Scientist: The target is a MarR family protein: MLINADDFEAVASGRFDTAFRRWVRPAAKAGGTLTTAAGVLAIDAVDVVALNAVTAEDLKRAGFQARSDLDAMLGNREGSLYRIRLRYLGEDPRAALRENAVLSEAEADTIAQTLARMDGTTPWVRRTLELIGSQPGHSAQELAKVLEVAPAKVKSNVRRLKALGLTESLSVGYRLSPRGKAWLDKPIASA

The starting design is a 64-residue minibinder: MITLEDVLSAPKIKKAVDEDPENREFIEILFNALENDREPEVAYDEGHEKLYEEFEKVVEELER

A model of the two together, with the target as the first chain:
Amino acid sequence: MLINADDFEAVASGRFDTAFRRWVRPAAKAGGTLTTAAGVLAIDAVDVVALNAVTAEDLKRAGFQARSDLDAMLGNREGSLYRIRLRYLGEDPRAALRENAVLSEAEADTIAQTLARMDGTTPWVRRTLELIGSQPGHSAQELAKVLEVAPAKVKSNVRRLKALGLTESLSVGYRLSPRGKAWLDKPIASA
Amino acid sequence: MITLEDVLSAPKIKKAVDEDPENREFIEILFNALENDREPEVAYDEGHEKLYEEFEKVVEELER
Repeated sequence: MLINADDFEAVASGRFDTAFRRWVRPAAKAGGTLTTAAGVLAIDAVDVVALNAVTAEDLKRAGFQARSDLDAMLGNREGSLYRIRLRYLGEDPRAALRENAVLSEAEADTIAQTLARMDGTTPWVRRTLELIGSQPGHSAQELAKVLEVAPAKVKSNVRRLKALGLTESLSVGYRLSPRGKAWLDKPIASA
Repeated sequence: MITLEDVLSAPKIKKAVDEDPENREFIEILFNALENDREPEVAYDEGHEKLYEEFEKVVEELER
């Protein structure tokens, strides 16, 4: 299941709590989650419904003014009509990781080992983190010019760093998380 | 220059797109974000995370 940023914001603000999708097979599961940089949605229910059984309340809960607007959104898609109930859970569970700037020696060592494997023969990780820290909000293309790699490579590299809780995505560009800044500020040669 | 059609022609991506129209929509979102120098603005699940990884691999191969 995909949810765009506008619909995510509508659910997160409490304006809507329902989505409709037409799928040949279910592409969402009650108890599942959908994750973005802006947070997490819970999938509370997934029900097959007939189009003529969709109520005015269901339309309003999904942000539609009329049934014809739902019909237009569904288009010529094949399959059953699914009604999905959604709830905002809050921030990404990894948000606590990103905000944890107190790194134990064991945690710092585990991060260092993981980053060493990512570096390969041509180290790039520390340089990338340092650049993001000094130029917060710079885009992948801007970082790529300095790092002398393709913008797509910057995006994939930073996405790996984000998975470790070291960076955060903005709408344009990136910044260090508190955890990433703490890791980068640690002395390379420890006493 | 990498095109959307180059990406959609890659075997694993073509298979995923043929199986589910939402997979095509996801690839289009990722490609547009790459072209516009932005982060993709979409909520997705673990299955799409694997497709995202394949997208990244394909783009890297096409840039060689």

How does it sit?

Colleague: All structures and binding changes here are computed, with no measurement to confirm them. The binder's E22, E25, F26 and H48 gather around target L2. Its loop at 37–44 runs from target S139 and K155 to I3 and T35, and acidic residues on its helix 4 face target K153 and R159.

Scientist: Consider L34F+V42S+Y44I. Does it raise, lower or preserve predicted binding?

Colleague: Raises it, so this candidate becomes the running best. F34, in helix 3, keeps leucine's contacts with target A152 and K155. The loop gives up contact with target L2 at 42 and a backbone hydrogen bond to target T35 at 44. Meanwhile binder E60 and E63 gain contacts around target A150, A152 and S156, which may explain the improvement.

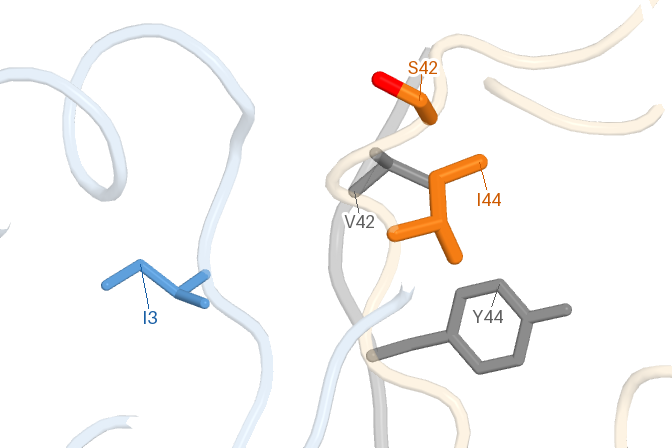
Y44I and V42S near target I3, with the old binder overlaid on the new pose: old side chains gray, new ones orange, target blue. Each close-up shows one of several predicted models, with close polar atoms joined by dashes; the description keeps to bonds found in a majority of the models.

Scientist: Up, down or flat: what is predicted for E25R+A43F+E49D?

Colleague: About flat, so the running best stays. R25 loses glutamate's salt bridge to target R77, F43 rests against target A37, and D49 still pairs with target R159. Gains and losses may cancel.

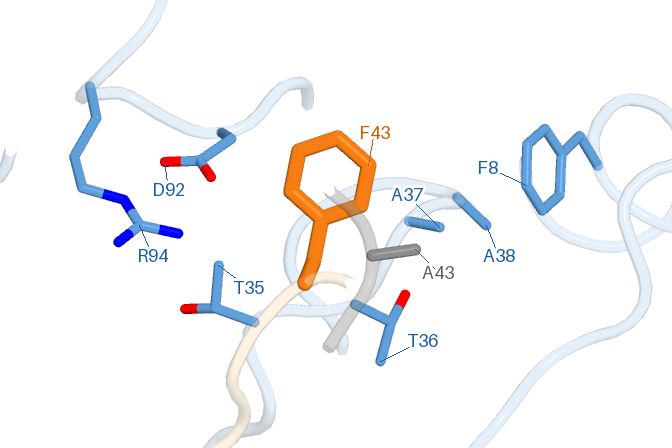
A43F near target T36, A37 and A38.

Scientist: Is R38F+E63Y worth pursuing?

Colleague: No, predicted binding is far worse, with no reliable pose. In the running best, loop residue R38 lies against target V172, and E63 hydrogen-bonds to the target's A152 backbone. Rings may fit poorly at either site.

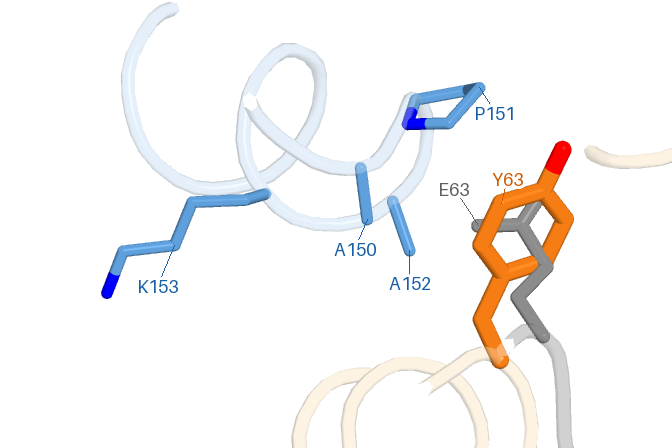
E63Y beside target A150 to K153.

Scientist: Should A43P+E49Q go forward?

Colleague: No, it is predicted to undermine binding severely, and the placement becomes uncertain. Proline constrains the loop where A43 skims target I3 and T36, while glutamine removes the charge that paired with target R159. Either could be responsible.

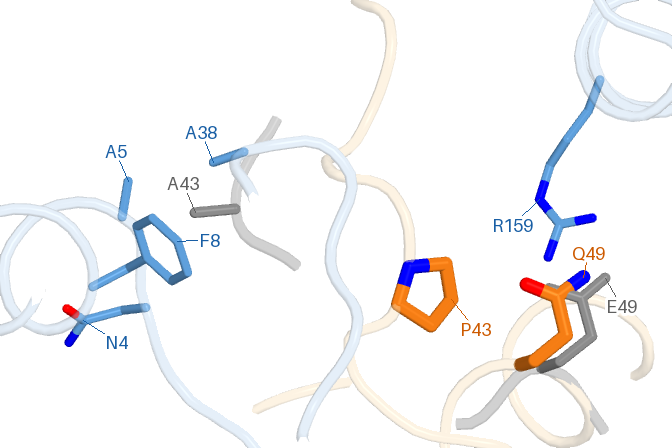
A43P and E49Q on the earlier pose, near target A5, F8 and R159.

Scientist: Can E22L+D37Q+E63M be regarded as beneficial?

Colleague: No, it is predicted to be highly detrimental, leaving no dependable pose. It removes acids that held different places: E22 at target R21 and L2, D37 at target S139 to Q141, and E63 at target A152. Their separate costs are unknown.

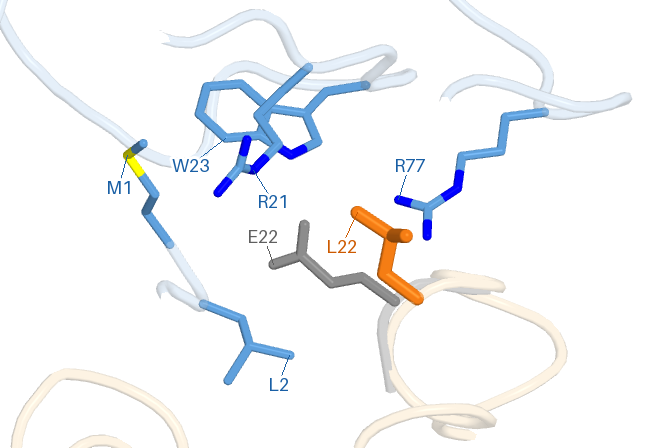
E22L on the earlier pose, near target L2, R21 and W23.

Scientist: Is R38K+H48F predicted to bind more strongly?

Colleague: Yes, and it becomes the running best. K38 preserves arginine's contact with target V172 and its backbone hydrogen bond to target K155. F48, in helix 4, now touches target M1 as well as L2. A nonpolar ring plausibly suits those greasy side chains, though neither substitution is tested alone.

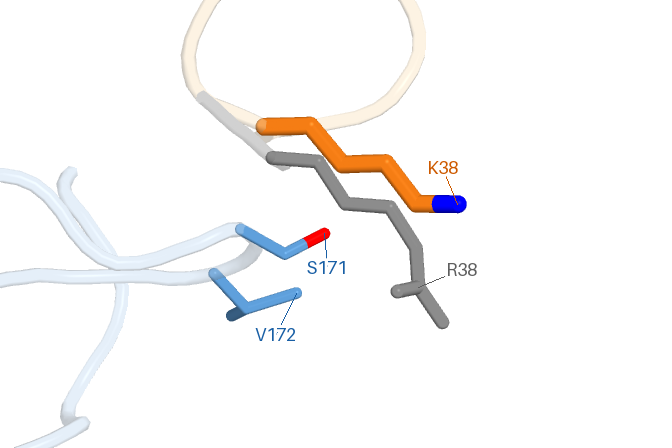
R38K beside target S171 and V172.

Scientist: What does E19R+E25D+F34W do to predicted binding?

Colleague: Lowers it sharply. R19 gains contact with target R25, but brings like charges together. The shorter D25 keeps the bridge to target R77 and loses target L2. W34 retains target K155 but loses A152, perhaps because it is too bulky.

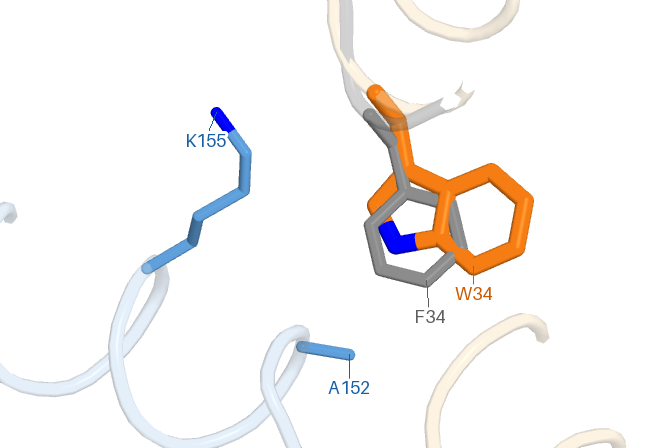
F34W beside target A152 and K155.

Scientist: Up, down or flat for E35L+Y52W+E53D?

Colleague: Roughly flat in the predictions, so it isn't kept. Binder position 35 has no lasting target contact either way. W52 leans on target R159 as tyrosine did, and D53 adds a salt bridge there. That arginine already has acidic partners, so another may add little.

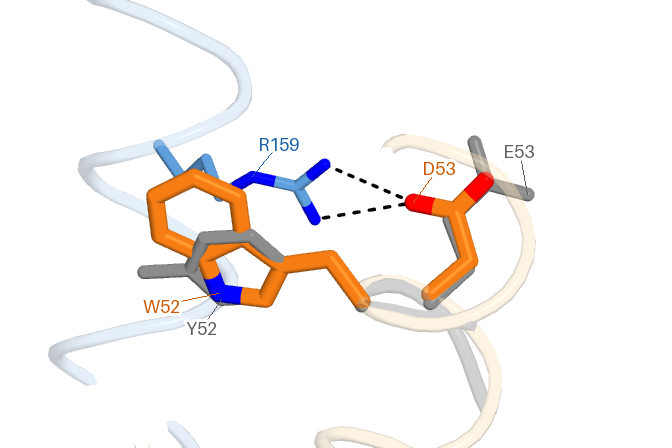
Y52W and E53D around target R159.

Scientist: Is E19D+E39I+I44S worth pursuing?

Colleague: No, it is expected to bind far worse, and no convincing pose emerges. Binder E19 and I44 only brushed the target, whereas E39 paired with target K155 and hydrogen-bonded to S169 and Y174. Isoleucine's side chain can do neither, making it the likeliest cause.

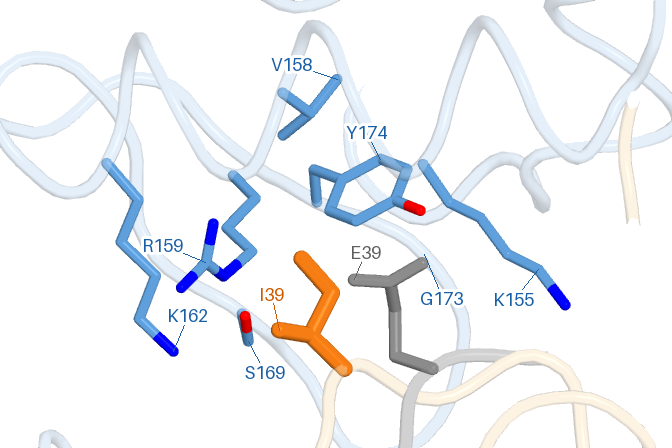
E39I near target K155, S169 and Y174.

Scientist: Should E39W+F48M+Y52W go forward?

Colleague: No, predicted binding falls steeply. W39 contacts target R159, S169 and Y174, but loses the K155 salt bridge and Y174 hydrogen bond. M48 and W52 keep their predecessors' partners, while binder E22 loses target W23. I suspect position 39 again, without being able to separate it.

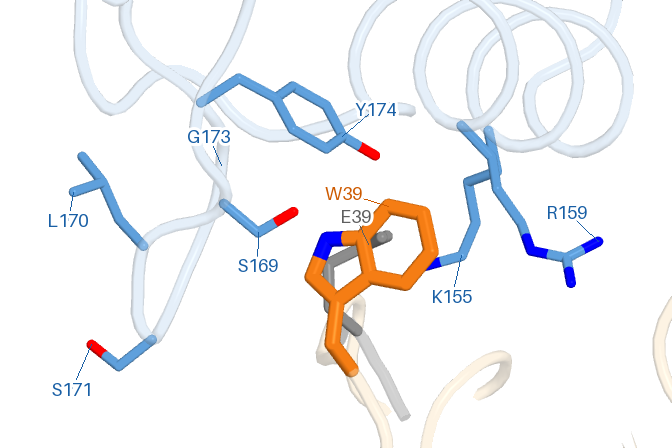
E39W among target K155, R159, S169 and Y174.

Scientist: Is D37P+I44K beneficial for engaging the target?

Colleague: No, the prediction is much worse, without a trustworthy pose. D37 hydrogen-bonded to target S139 and the Q141 backbone. Proline has no polar side chain and stiffens the loop, while K44 adds a charge where isoleucine grazed target T35 and T36.

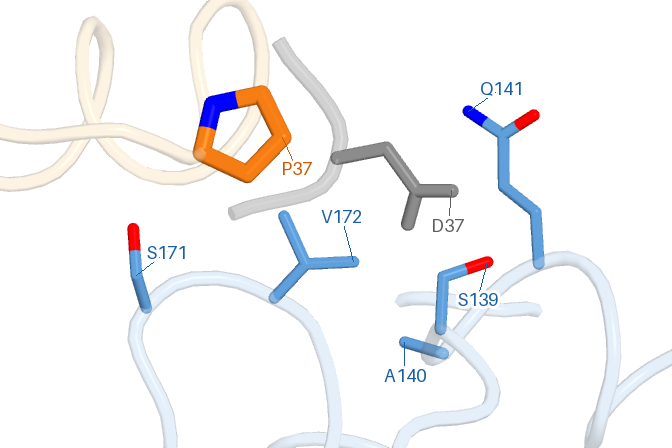
D37P on the earlier pose, near target S139, A140 and Q141.

Scientist: Is E53D+E60D predicted to bind more strongly?

Colleague: No, more weakly. D53 again pairs with target R159, but D60 loses glutamate's salt bridge to target K153 and hydrogen bond to S156. Since E53D appeared in a neutral candidate, the shorter reach at 60 is the likelier problem.

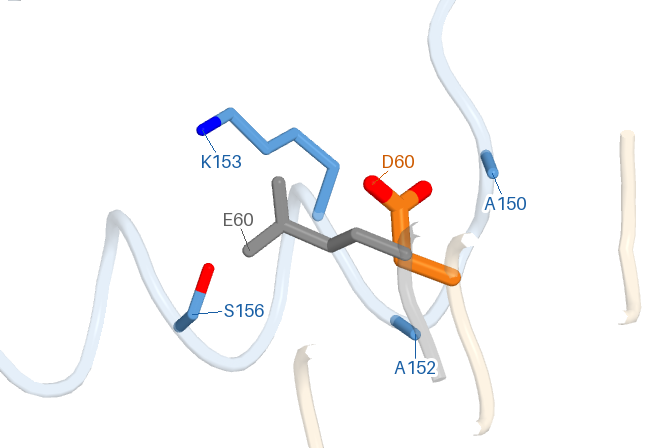
E60D near target A152, K153 and S156.

Scientist: Consider F26T+E60H. Which way does predicted binding move?

Colleague: Far down, and the pose is unresolved. Threonine offers less nonpolar surface than F26 did to target L2, and histidine lacks the negative charge E60 presented to target K153. Both could matter.

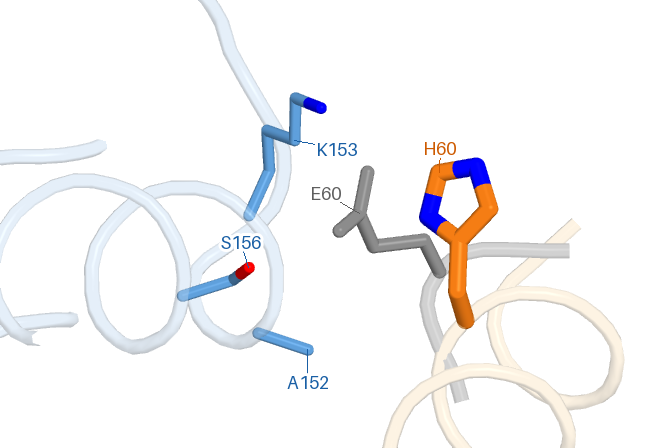
E60H beside target A152, K153 and S156.

Scientist: Up, down or flat for E25W+F34Y?

Colleague: Down by a large predicted margin. W25 still meets target L2 but cannot form the R77 salt bridge, and Y34 hardly reaches target A152 and K155. E25R lost that bridge in a neutral candidate, so tryptophan's bulk or tyrosine's hydroxyl may matter more.

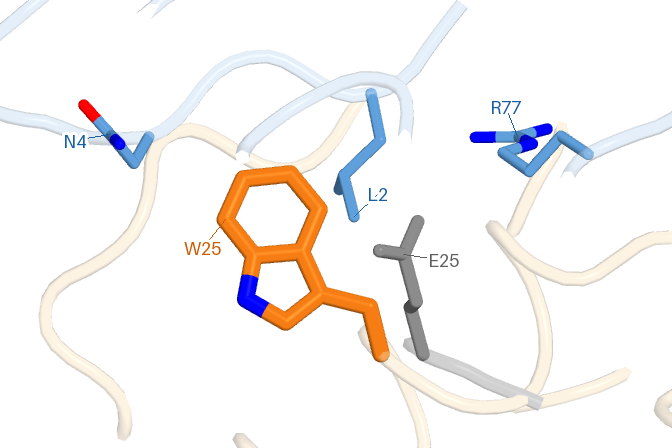
E25W near target L2, N4 and R77.

Scientist: Is E46D+F48M worth pursuing?

Colleague: No, it is predicted to bind worse. At the start of helix 4, D46 loses glutamate's contact and backbone pairing with target T35. M48 keeps target M1 but loses L2. Binder E22 also lets go of target W23, as in the earlier F48M candidate, hinting that the ring supports this corner.

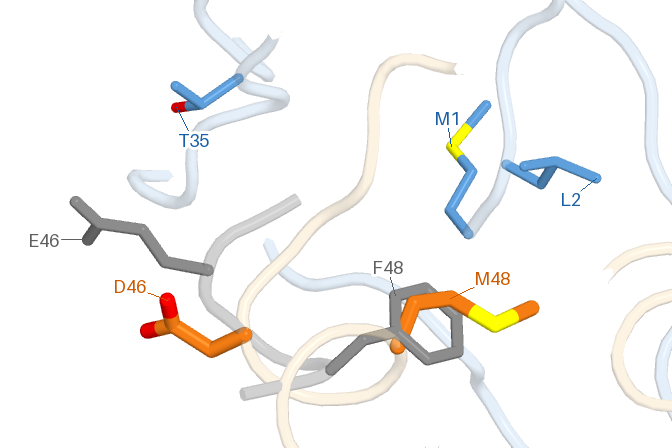
F48M and E46D near target M1, L2 and T35.

Scientist: Should D20G+E41Q go forward?

Colleague: Yes, it is predicted to boost binding and becomes the running best. Q41 settles against target S171, where glutamate had no stable contact. G20, like aspartate, only skims target R25. Binder P21 now meets target A27, and A43 gains target F8 and a backbone bond with I3. Glycine's flexibility may help its loop settle, but the credit can't be divided.

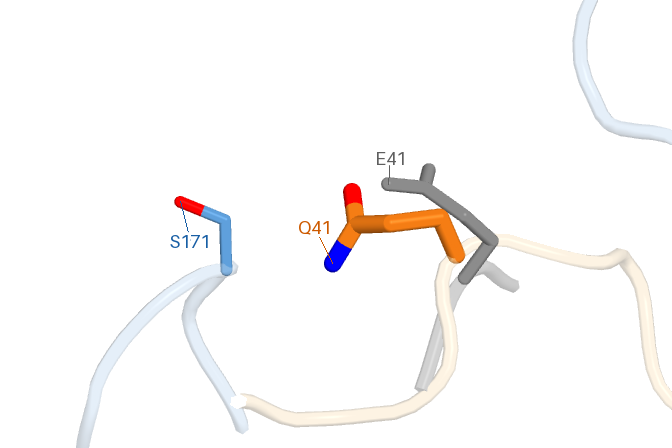
E41Q beside target S171.

Scientist: Can E22L+I29V+E49K be regarded as beneficial?

Colleague: No, it is predicted to be very damaging, with no credible pose. Leucine cannot reproduce E22's salt bridge to target R21 or its hydrogen bond to W23. K49 puts a positive charge where glutamate paired with target R159, and V29 trims a side chain that only grazed target L2.

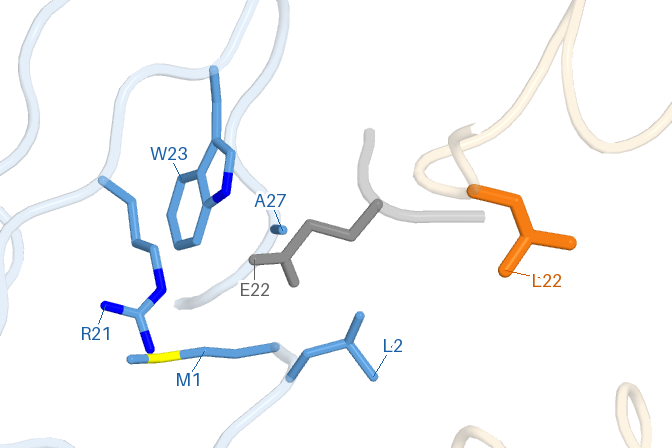
E22L on the earlier pose, near target M1, L2, R21 and W23.

Scientist: Which design is best overall?

Colleague: The one carrying D20G+L34F+R38K+E41Q+V42S+Y44I+H48F. It is predicted to bind far better than the start, with a confidently modelled interface.

Its sequence is: MITLEDVLSAPKIKKAVDEGPENREFIEILFNAFENDKEPQSAIDEGFEKLYEEFEKVVEELER

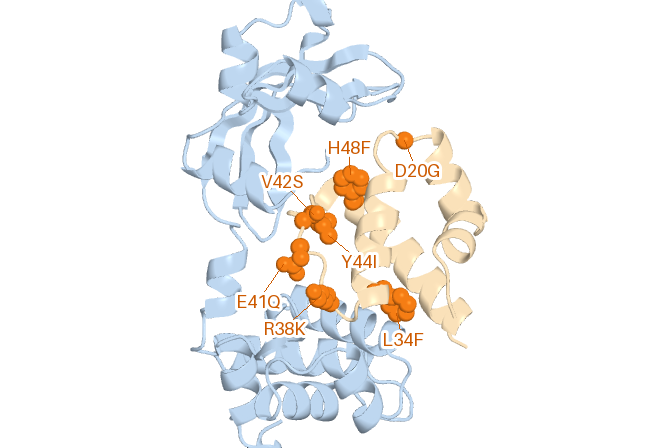
The final complex, target pale blue and binder pale orange, with side chains that differ from the start as orange spheres.

Scientist: What does this target want from a binder?

Colleague: Substitutions came in groups, so single-position preferences are inferences. The predictions favor nonpolar rings at binder 26 and 48, around target L2, and phenylalanine at 34, against target A152 and K155. They favor a short acid at binder 37 for target S139 to Q141, followed by lysine or arginine at 38.

Glutamates carry much of the rest: binder E22 for target R21 and W23, E39 for K155, S169 and Y174, E60 for K153 and S156, and E63 for A152. Target R159 suits an acid at binder 49 and an aromatic at 52, with no evident gain from another acid.

The predictions argue against removing the charge at binder 22, 37, 39 or 49, shortening E60, enlarging F34, putting methionine at 48, or placing proline at 37 or 43.